Reading an antibody interface on an Alteromonas DUF6436 protein

The surface covered by this antibody Fv was a largely helical face of a DUF6436 domain-containing protein from Alteromonas, with small nonpolar side chains lying beside charged ones and loops at the edges. All structures and binding outcomes here were computed, and no affinity measurement supports them.

Target sequence: MPGWLKWALLSLWALSLLAGMLLYSQRQLTDFDPSLALSQAAASPTFDAAFVELLKDNGVKPGSIVHLQSDAGCYCNQLTAPHKRQLSARLGENYQLKQISLDASPALQNLITAFPAVAIVDKQGVLRYLGPYATGYGCFTGATLVDFIARAATATTSPGAIINAQATGCFCQT

Starting Fv: VH: EVQLLESGGGLVQPGGSLRLSCAASGFTLSDYSLAWVRQAPGKGLEWVSLLYDWSGKIYYADSVKGRFTISRDNSKNTLFLQMNRLRVEDTAVYFCVRRGKKSAGGFDLWGRGTLVTVSS VL: DIQMTQSPSTLSASVGDRVTMTCRASQTVYSFLAWYQQKPGKAPKLLIYQATNLQSGIPSRFSGSGSGTEFTLTISSLQPDDVATYYCQQGLSGATFGLGTKVEIK

Predicted structure:
Amino acid sequence: MPGWLKWALLSLWALSLLAGMLLYSQRQLTDFDPSLALSQAAASPTFDAAFVELLKDNGVKPGSIVHLQSDAGCYCNQLTAPHKRQLSARLGENYQLKQISLDASPALQNLITAFPAVAIVDKQGVLRYLGPYATGYGCFTGATLVDFIARAATATTSPGAIINAQATGCFCQT
Amino acid sequence: EVQLLESGGGLVQPGGSLRLSCAASGFTLSDYSLAWVRQAPGKGLEWVSLLYDWSGKIYYADSVKGRFTISRDNSKNTLFLQMNRLRVEDTAVYFCVRRGKKSAGGFDLWGRGTLVTVSS
Amino acid sequence: DIQMTQSPSTLSASVGDRVTMTCRASQTVYSFLAWYQQKPGKAPKLLIYQATNLQSGIPSRFSGSGSGTEFTLTISSLQPDDVATYYCQQGLSGATFGLGTKVEIK
């Protein structure tokens, strides 16, 4: 077998592995709000208050980190445990972690069509953030929005909640 | 018994002012989001103002923005609506309403209403 | 501004009939919709919240369905006590009400 053919076969093997890895990676990235349901709702000037009312119906209290998930199997949901801990640590003992199943709330499911998602309700009961914990390949690399979310939750002035609906990343659809 | 009772309605000339009161009994007003809703004679319902309990944010319908002010006195367990520069089209029965603890579910407690007539 | 259109404006039916009425929003209100019953000279009474949930103390013959822009209130077996005007209300942007559907007994 000629030497150049050995190198050609090795190169084809390496390229096929790279192609397979790229295809796998692309299959793991989806839009957070593919139907634009959340984006359109958030355009209303009273959305923050209306959404908090839905959270109250699900037992949320002021000073909460609200984790929104589905019971459906989702690899990316399993990767969020460190993000929950990091966010709890950053916001401190003044905040409680609350988990809500989107499957149990059709009203929330009509707005939040991808998971895992997080909402921050501050000590005054004001929505500060709604969106994913991480974007892009962050669920695989560990790069997160946790610092950003914590700053949004603790800013002294806010013109309204940050609704991060335009994100792309590792999400499952409800 | 859990009740909302409006008062302060009456006859007023165009351009005048009127202050409506809503006394709550059987519950604490500050624990609930509140609103004023009006109904012109023979007409449907129209929201006037919303006051959200947690955020304290206040919203007004465009028809009354800049003229009406919603407020609450927690020590008296009373909601108010200050109505300034009244117009004939503001003639209506005004209801004080409470948004329930399952608050995305709408207004679960209504007062009996107080009539405001704006006429020369 | 979200407009709510109710139809029909008047509905006549016999006792025991299944009655339906519709509410259409000018843009999606998702599940932020409530239904109210109002009898003459009385304040409205909440029937349905979040489009489909029956309020405590309301008879089970009342049900709500729909999401987005189209919503339906159904009375499975009309009773004489159900003669009233029914209003829908969106809660996404302010609290806009429909013009009402008046239900009468034939």

The prefixes H: and L: mark the antibody's heavy and light chains, and unprefixed residues belong to the target. Numbering runs sequentially along each chain. Each round altered the working design, meaning the best so far, and was compared with it.

1. According to the prediction, the variant with H:Asp53 to Gln and L:Tyr30 to Ala bound better than the starting design. In CDR-H2, the aspartate had formed a salt bridge with Lys56 but sat near the like-charged Glu53. Neutral glutamine hydrogen-bonded to Lys56, presumably without that repulsion. In CDR-L1, alanine gave up tyrosine's backbone hydrogen bonds to Ala37 and Ala41 and rested against Asn110 and Leu111. Both substitutions were carried forward, their separate effects unknown.

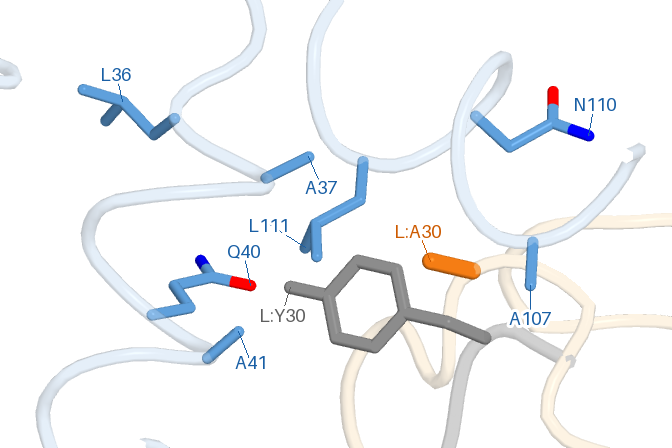
L:Tyr30 to Ala near Ala37, Ala41, Asn110 and Leu111, with the old side chain gray, the new one orange and target residues blue. Dashes in these pictures mark polar contacts in a single prediction; the text follows the consensus of the predictions, so the two can differ.

2. Swapped into the working design, L:Gly91 to Ser was predicted to impair binding. This CDR-L3 position only grazed Ala50 with either residue, but the salt bridge from H:Arg99 to Glu53 disappeared. A side chain here may have disturbed the neighbouring loops. Glycine stayed.

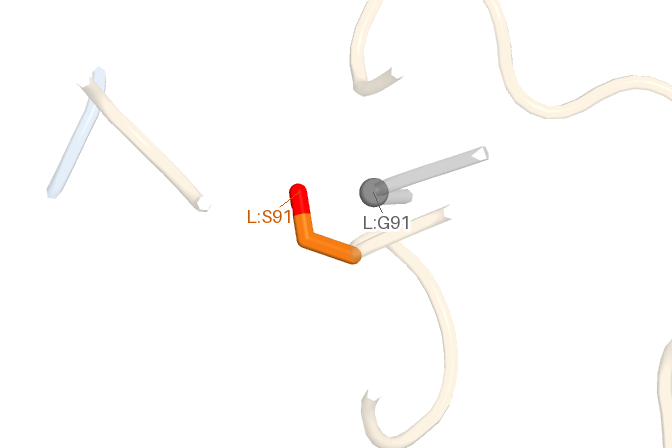
L:Gly91 to Ser, with no target residue near enough to draw.

3. Against the target, the form with L:Ala30 to Gly and L:Phe32 to Ile was predicted to perform worse than the working design. Glycine lost alanine's packing on Asn110 and Leu111, while isoleucine kept Leu54 but no longer reached Ala107. Both removed nonpolar bulk from CDR-L1, probably loosening its fit, and neither was kept.

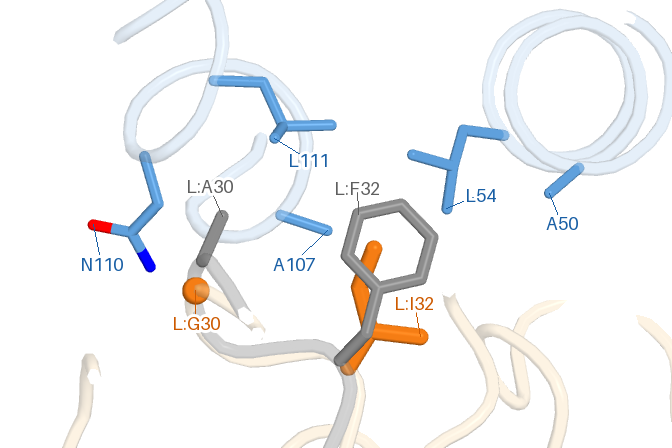
L:Phe32 to Ile and L:Ala30 to Gly beside Leu54, Ala107, Asn110 and Leu111.

4. The H:Tyr52 to Phe variant was predicted to bind better than the working design. The CDR-H2 ring still lay against Ala49 and Glu53, and now also against Ala50. Removing the hydroxyl probably let it settle onto the small, nonpolar alanines. The substitution joined the working design.

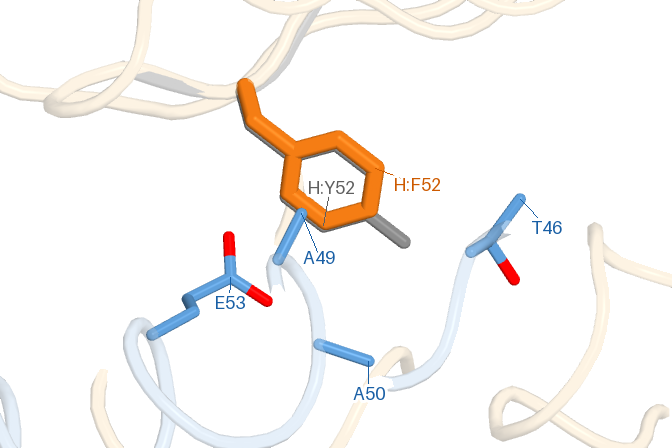
H:Tyr52 to Phe against Ala49, Ala50 and Glu53.

5. Introduced together, L:Gln27 to His and L:Gly91 to Leu weakened predicted binding. Histidine lost glutamine's faint contact with Gln40, and leucine, like glycine, merely brushed Ala50. Elsewhere, H:Phe52 lost Ala50 and H:Trp54 lost Val60, suggesting a shifted fit. The pair was dropped.

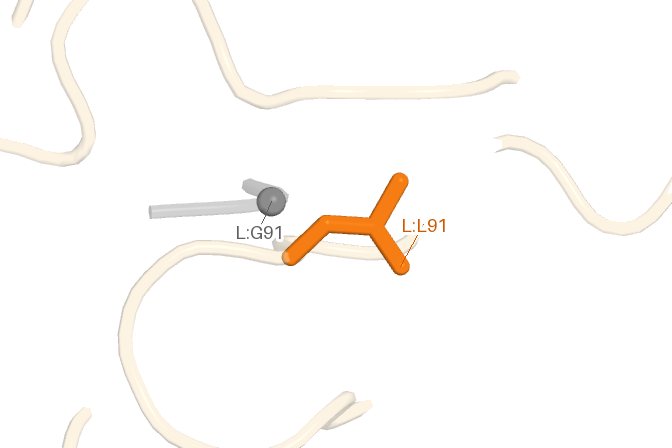
L:Gly91 to Leu, with no target residue within drawing range.

6. The form carrying L:Ala30 to Trp and L:Leu92 to Phe performed far worse in the prediction. Alanine had fitted against Asn110 and Leu111, and leucine, in CDR-L3, against Ala41 and Phe47. The variant could not be placed reliably on the target, so crowding by the larger rings was only a possible explanation. Both were discarded.

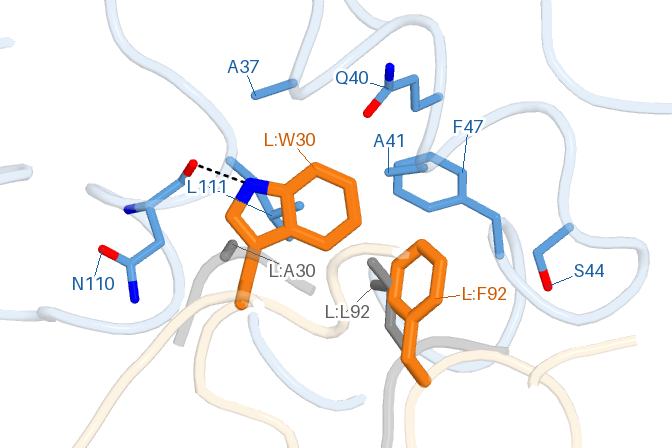
L:Leu92 to Phe and L:Ala30 to Trp near Ala41, Phe47, Asn110 and Leu111.

7. According to the prediction, the variant with H:Arg99 to Lys and L:Phe32 to Arg bound far worse. The CDR-H3 arginine had made a salt bridge with Glu53, and the phenylalanine had covered Leu54, Ala107 and Leu111. No dependable binding arrangement emerged. A charge on that nonpolar patch could have been costly, as could lysine's different geometry, and the working design stood.

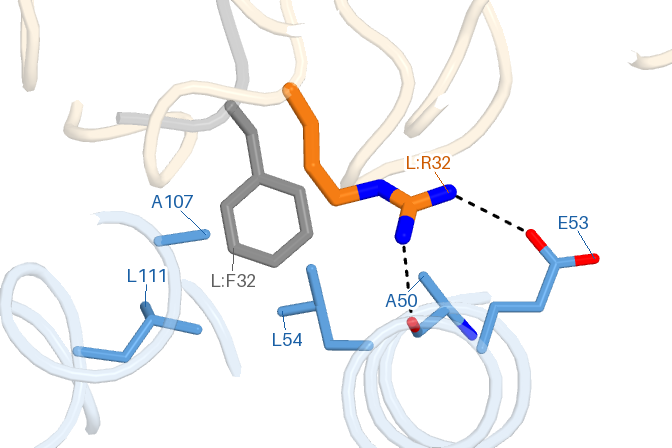
L:Phe32 to Arg among Ala50, Glu53, Leu54, Ala107 and Leu111.

8. Swapped in together, H:Ser55 to Phe and L:Ser93 to Gly left predicted binding about the same. In CDR-H2, phenylalanine leaned on Gln124, where serine had only skimmed Ala49. In CDR-L3, glycine gave up a hydrogen bond to Ser44. Gain and loss may have cancelled, or both may have mattered little. Neither was adopted.

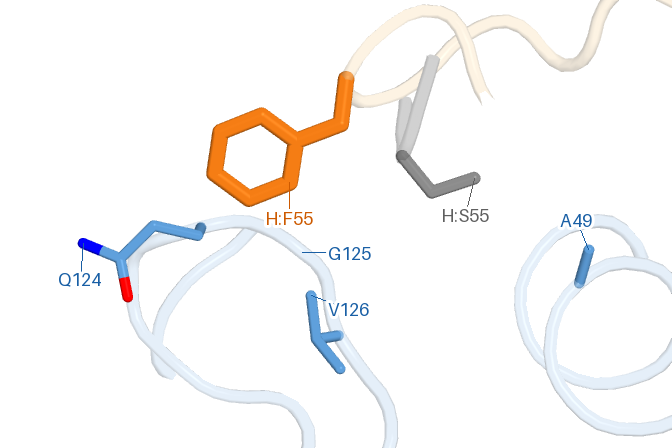
H:Ser55 to Phe near Ala49, Gln124, Gly125 and Val126.

9. Against the target, the form with H:Gly100 to Lys and H:Gly105 to Arg was predicted to perform far worse. These CDR-H3 glycines had lightly touched Asp57 and Glu53, respectively. Despite the complementary charges, the variant's placement was uncertain. The loop may have needed glycine's small size or backbone freedom, and both glycines remained.

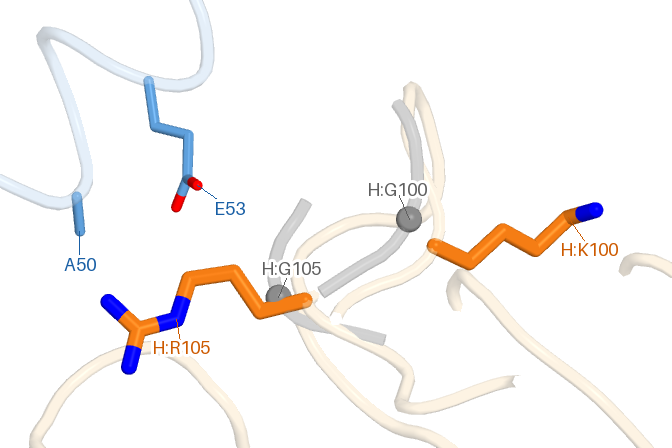
H:Gly105 to Arg and H:Gly100 to Lys near Ala50 and Glu53.

10. The variant with L:Asn53 to Asp and L:Gly91 to Arg was computed to bind far worse. In CDR-L2, aspartate lost asparagine's slight contact with Pro106. Arginine formed a salt bridge with Glu53, but H:Phe52 lost Ala50 and H:Trp54 lost Val60 and Val121. The new charge pair apparently did not repay the disturbed packing, and the variant was set aside.

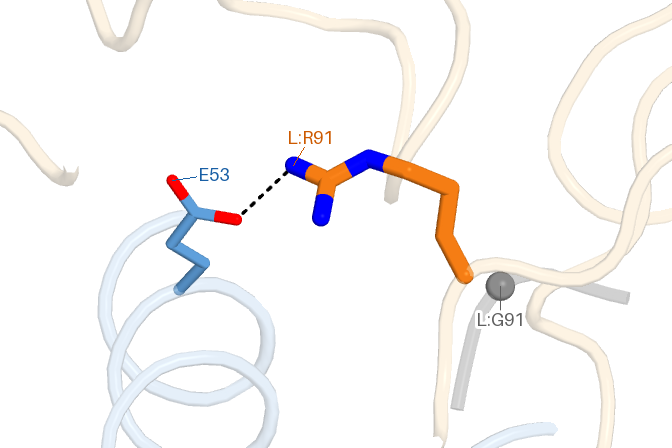
L:Gly91 to Arg beside Glu53.

11. Placed alone in the working design, L:Ala30 to Asn sharply impaired predicted binding. Asparagine touched Asn110 and Leu111 just as alanine had, so its own contacts did not explain the drop. Nearby, L:Thr28 lost Ala37 and L:Phe32 lost Leu54, suggesting that the larger, polar side chain displaced CDR-L1. Alanine stayed.

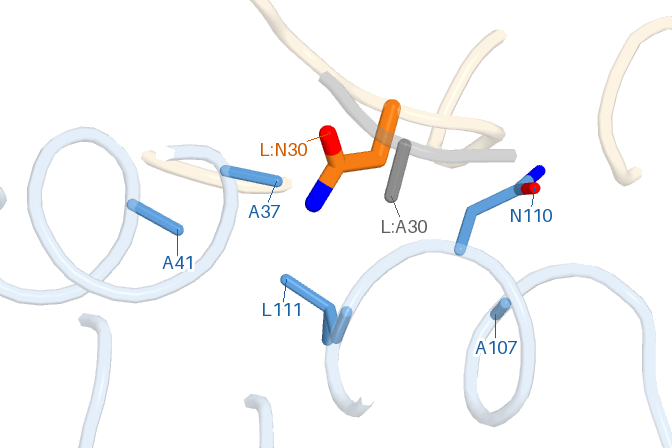
L:Ala30 to Asn near Ala107, Asn110 and Leu111.

12. The form with H:Trp54 to Met and H:Tyr59 to Phe was predicted to outperform the working design. Methionine lost tryptophan's contact with Val121 but still nestled among Val52, Lys56, Val60, Lys61, Pro62 and Gly125. Phenylalanine gave up a hydrogen bond to the Pro45 backbone while staying on Pro45, Thr46 and Ala49. The backbones of H:Gln53 and H:Met54 now hydrogen-bonded to Glu53, so flexible methionine may have let CDR-H2 sit closer. Both substitutions were carried forward, and neither could be credited alone.

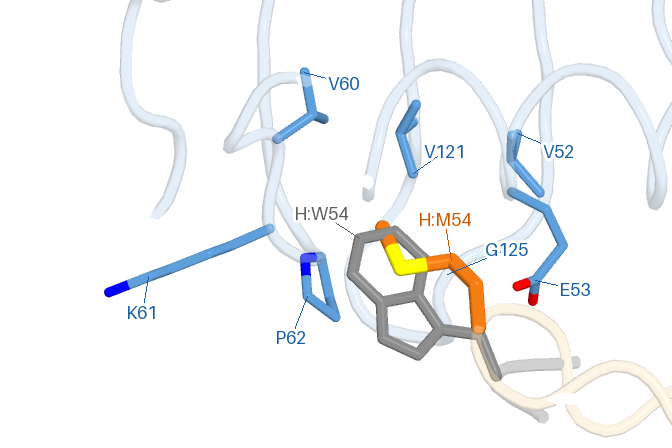
H:Trp54 to Met among Val52, Glu53, Val60, Pro62, Val121 and Gly125.

13. According to the prediction, the L:Ser31 to Tyr variant bound much like the working design. Serine had touched Pro106 and hydrogen-bonded to Asn110. Tyrosine traded that bond for packing across Pro106, Ala107 and Asn110, while L:Phe32 lost Ala107 and L:Gln50 lost Pro106. The ring seemed mainly to take over its neighbours' contacts, and serine was retained.

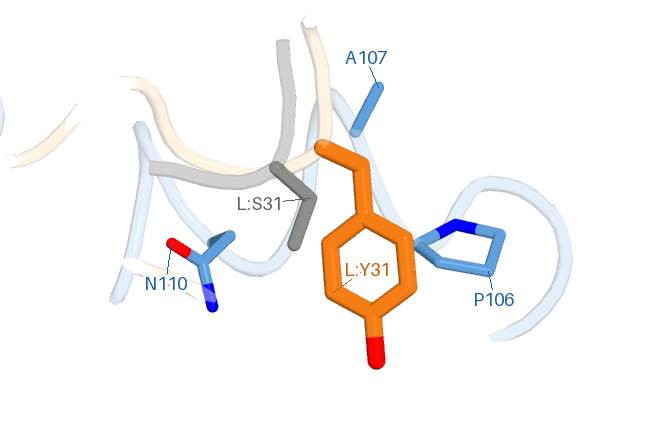
L:Ser31 to Tyr against Pro106, Ala107 and Asn110.

14. Swapped into the working design, H:Ser33 to Arg with H:Phe59 to Gln was predicted to impair binding severely. The CDR-H1 serine had hydrogen-bonded to Glu53, and the ring had covered Pro45, Thr46 and Ala49. The variant gave no trustworthy complex. Arginine may have been too long, or glutamine a poor replacement for the ring. Neither was kept.

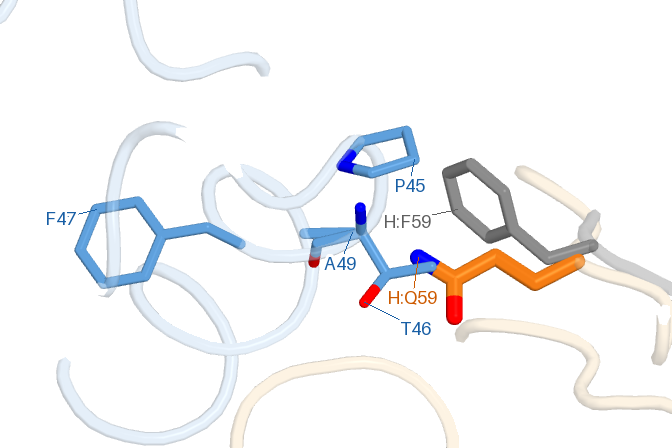
H:Phe59 to Gln, laid onto the earlier design's pose, near Pro45, Thr46 and Ala49.

15. Against the target, the form with H:Ser55 to Thr and H:Phe59 to Leu was expected to perform far worse. Threonine only grazed Val126, on which serine had by now come to rest. Leucine held Thr46 but lost Pro45 and Ala49, hinting that nonpolar character could not replace a ring's breadth, although threonine may have shared the blame. Both were rejected.

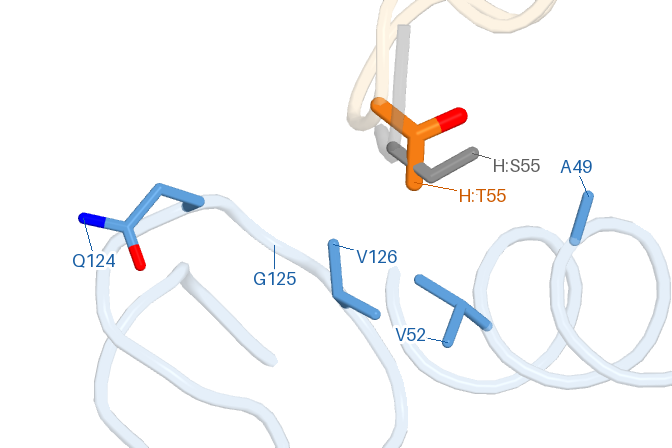
H:Ser55 to Thr near Gln124, Gly125 and Val126.

16. The L:Gly91 to Leu variant, this time with no accompanying substitution, was predicted to bind far worse. Leucine again did no more than brush Ala50, while H:Lys102 lost its hold on Asp57 and L:Ser31 lost Pro106. As with serine and arginine here, the damage appeared elsewhere, suggesting that glycine helped position the loops. It was retained.

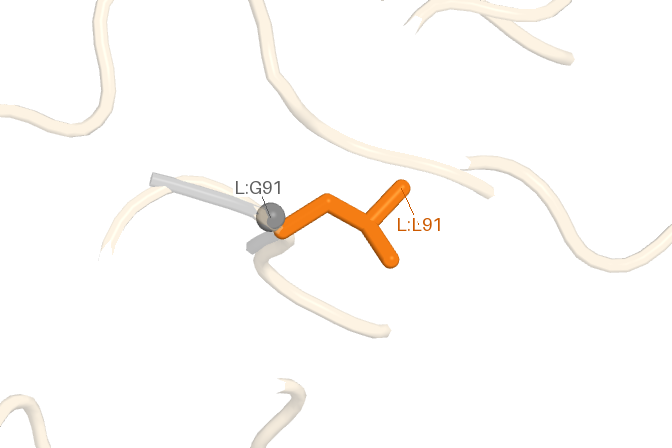
L:Gly91 to Leu, shown without target residues because none lay close enough.

The best design overall came from round 12. It combined H:Tyr52 to Phe, H:Asp53 to Gln, H:Trp54 to Met, H:Tyr59 to Phe and L:Tyr30 to Ala, and was predicted to bind far better than the start, with a confidently modelled interface.

Final Fv: VH: EVQLLESGGGLVQPGGSLRLSCAASGFTLSDYSLAWVRQAPGKGLEWVSLLFQMSGKIFYADSVKGRFTISRDNSKNTLFLQMNRLRVEDTAVYFCVRRGKKSAGGFDLWGRGTLVTVSS VL: DIQMTQSPSTLSASVGDRVTMTCRASQTVASFLAWYQQKPGKAPKLLIYQATNLQSGIPSRFSGSGSGTEFTLTISSLQPDDVATYYCQQGLSGATFGLGTKVEIK

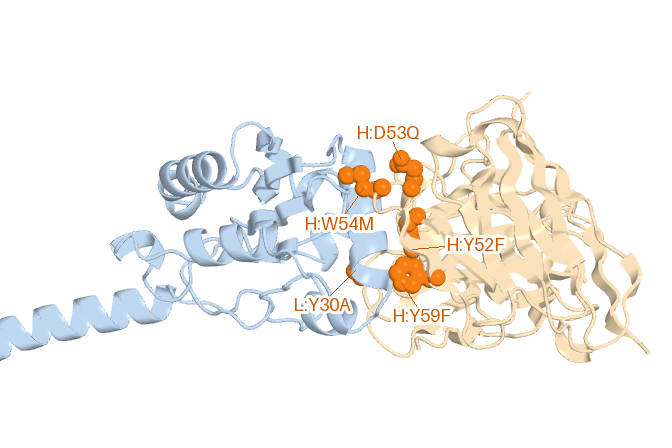
The whole final complex, with the target pale blue, the binder pale orange and side chains that differ from the start as orange spheres.

On this target, the predictions favored nonpolar packing around a polar centre. CDR-H2 supplied much of it, with phenylalanine at H:52 over Ala49 and Ala50, a ring at H:59 over Pro45 and Thr46, and methionine at H:54 among Val52, Val60 and Pro62. At the centre, neutral H:Gln53 met Lys56, H:Ser33 met Glu53, and H:Arg99 paired with Glu53 and Asp57. On the light chain, the favored design placed small L:Ala30 against Asn110 and Leu111, aromatic L:Phe32 over Leu54 and Ala107, and nonpolar L:Leu92 against Ala41 and Phe47.

The clearest things to avoid, each predicted to weaken binding on its own, were asparagine at L:30 and serine or leucine in place of L:Gly91. Paired substitutions also cautioned against losing the rings at H:59 and L:32, crowding the light-chain contacts with larger rings, and adding long positive side chains merely because Glu53 and Asp57 lay nearby.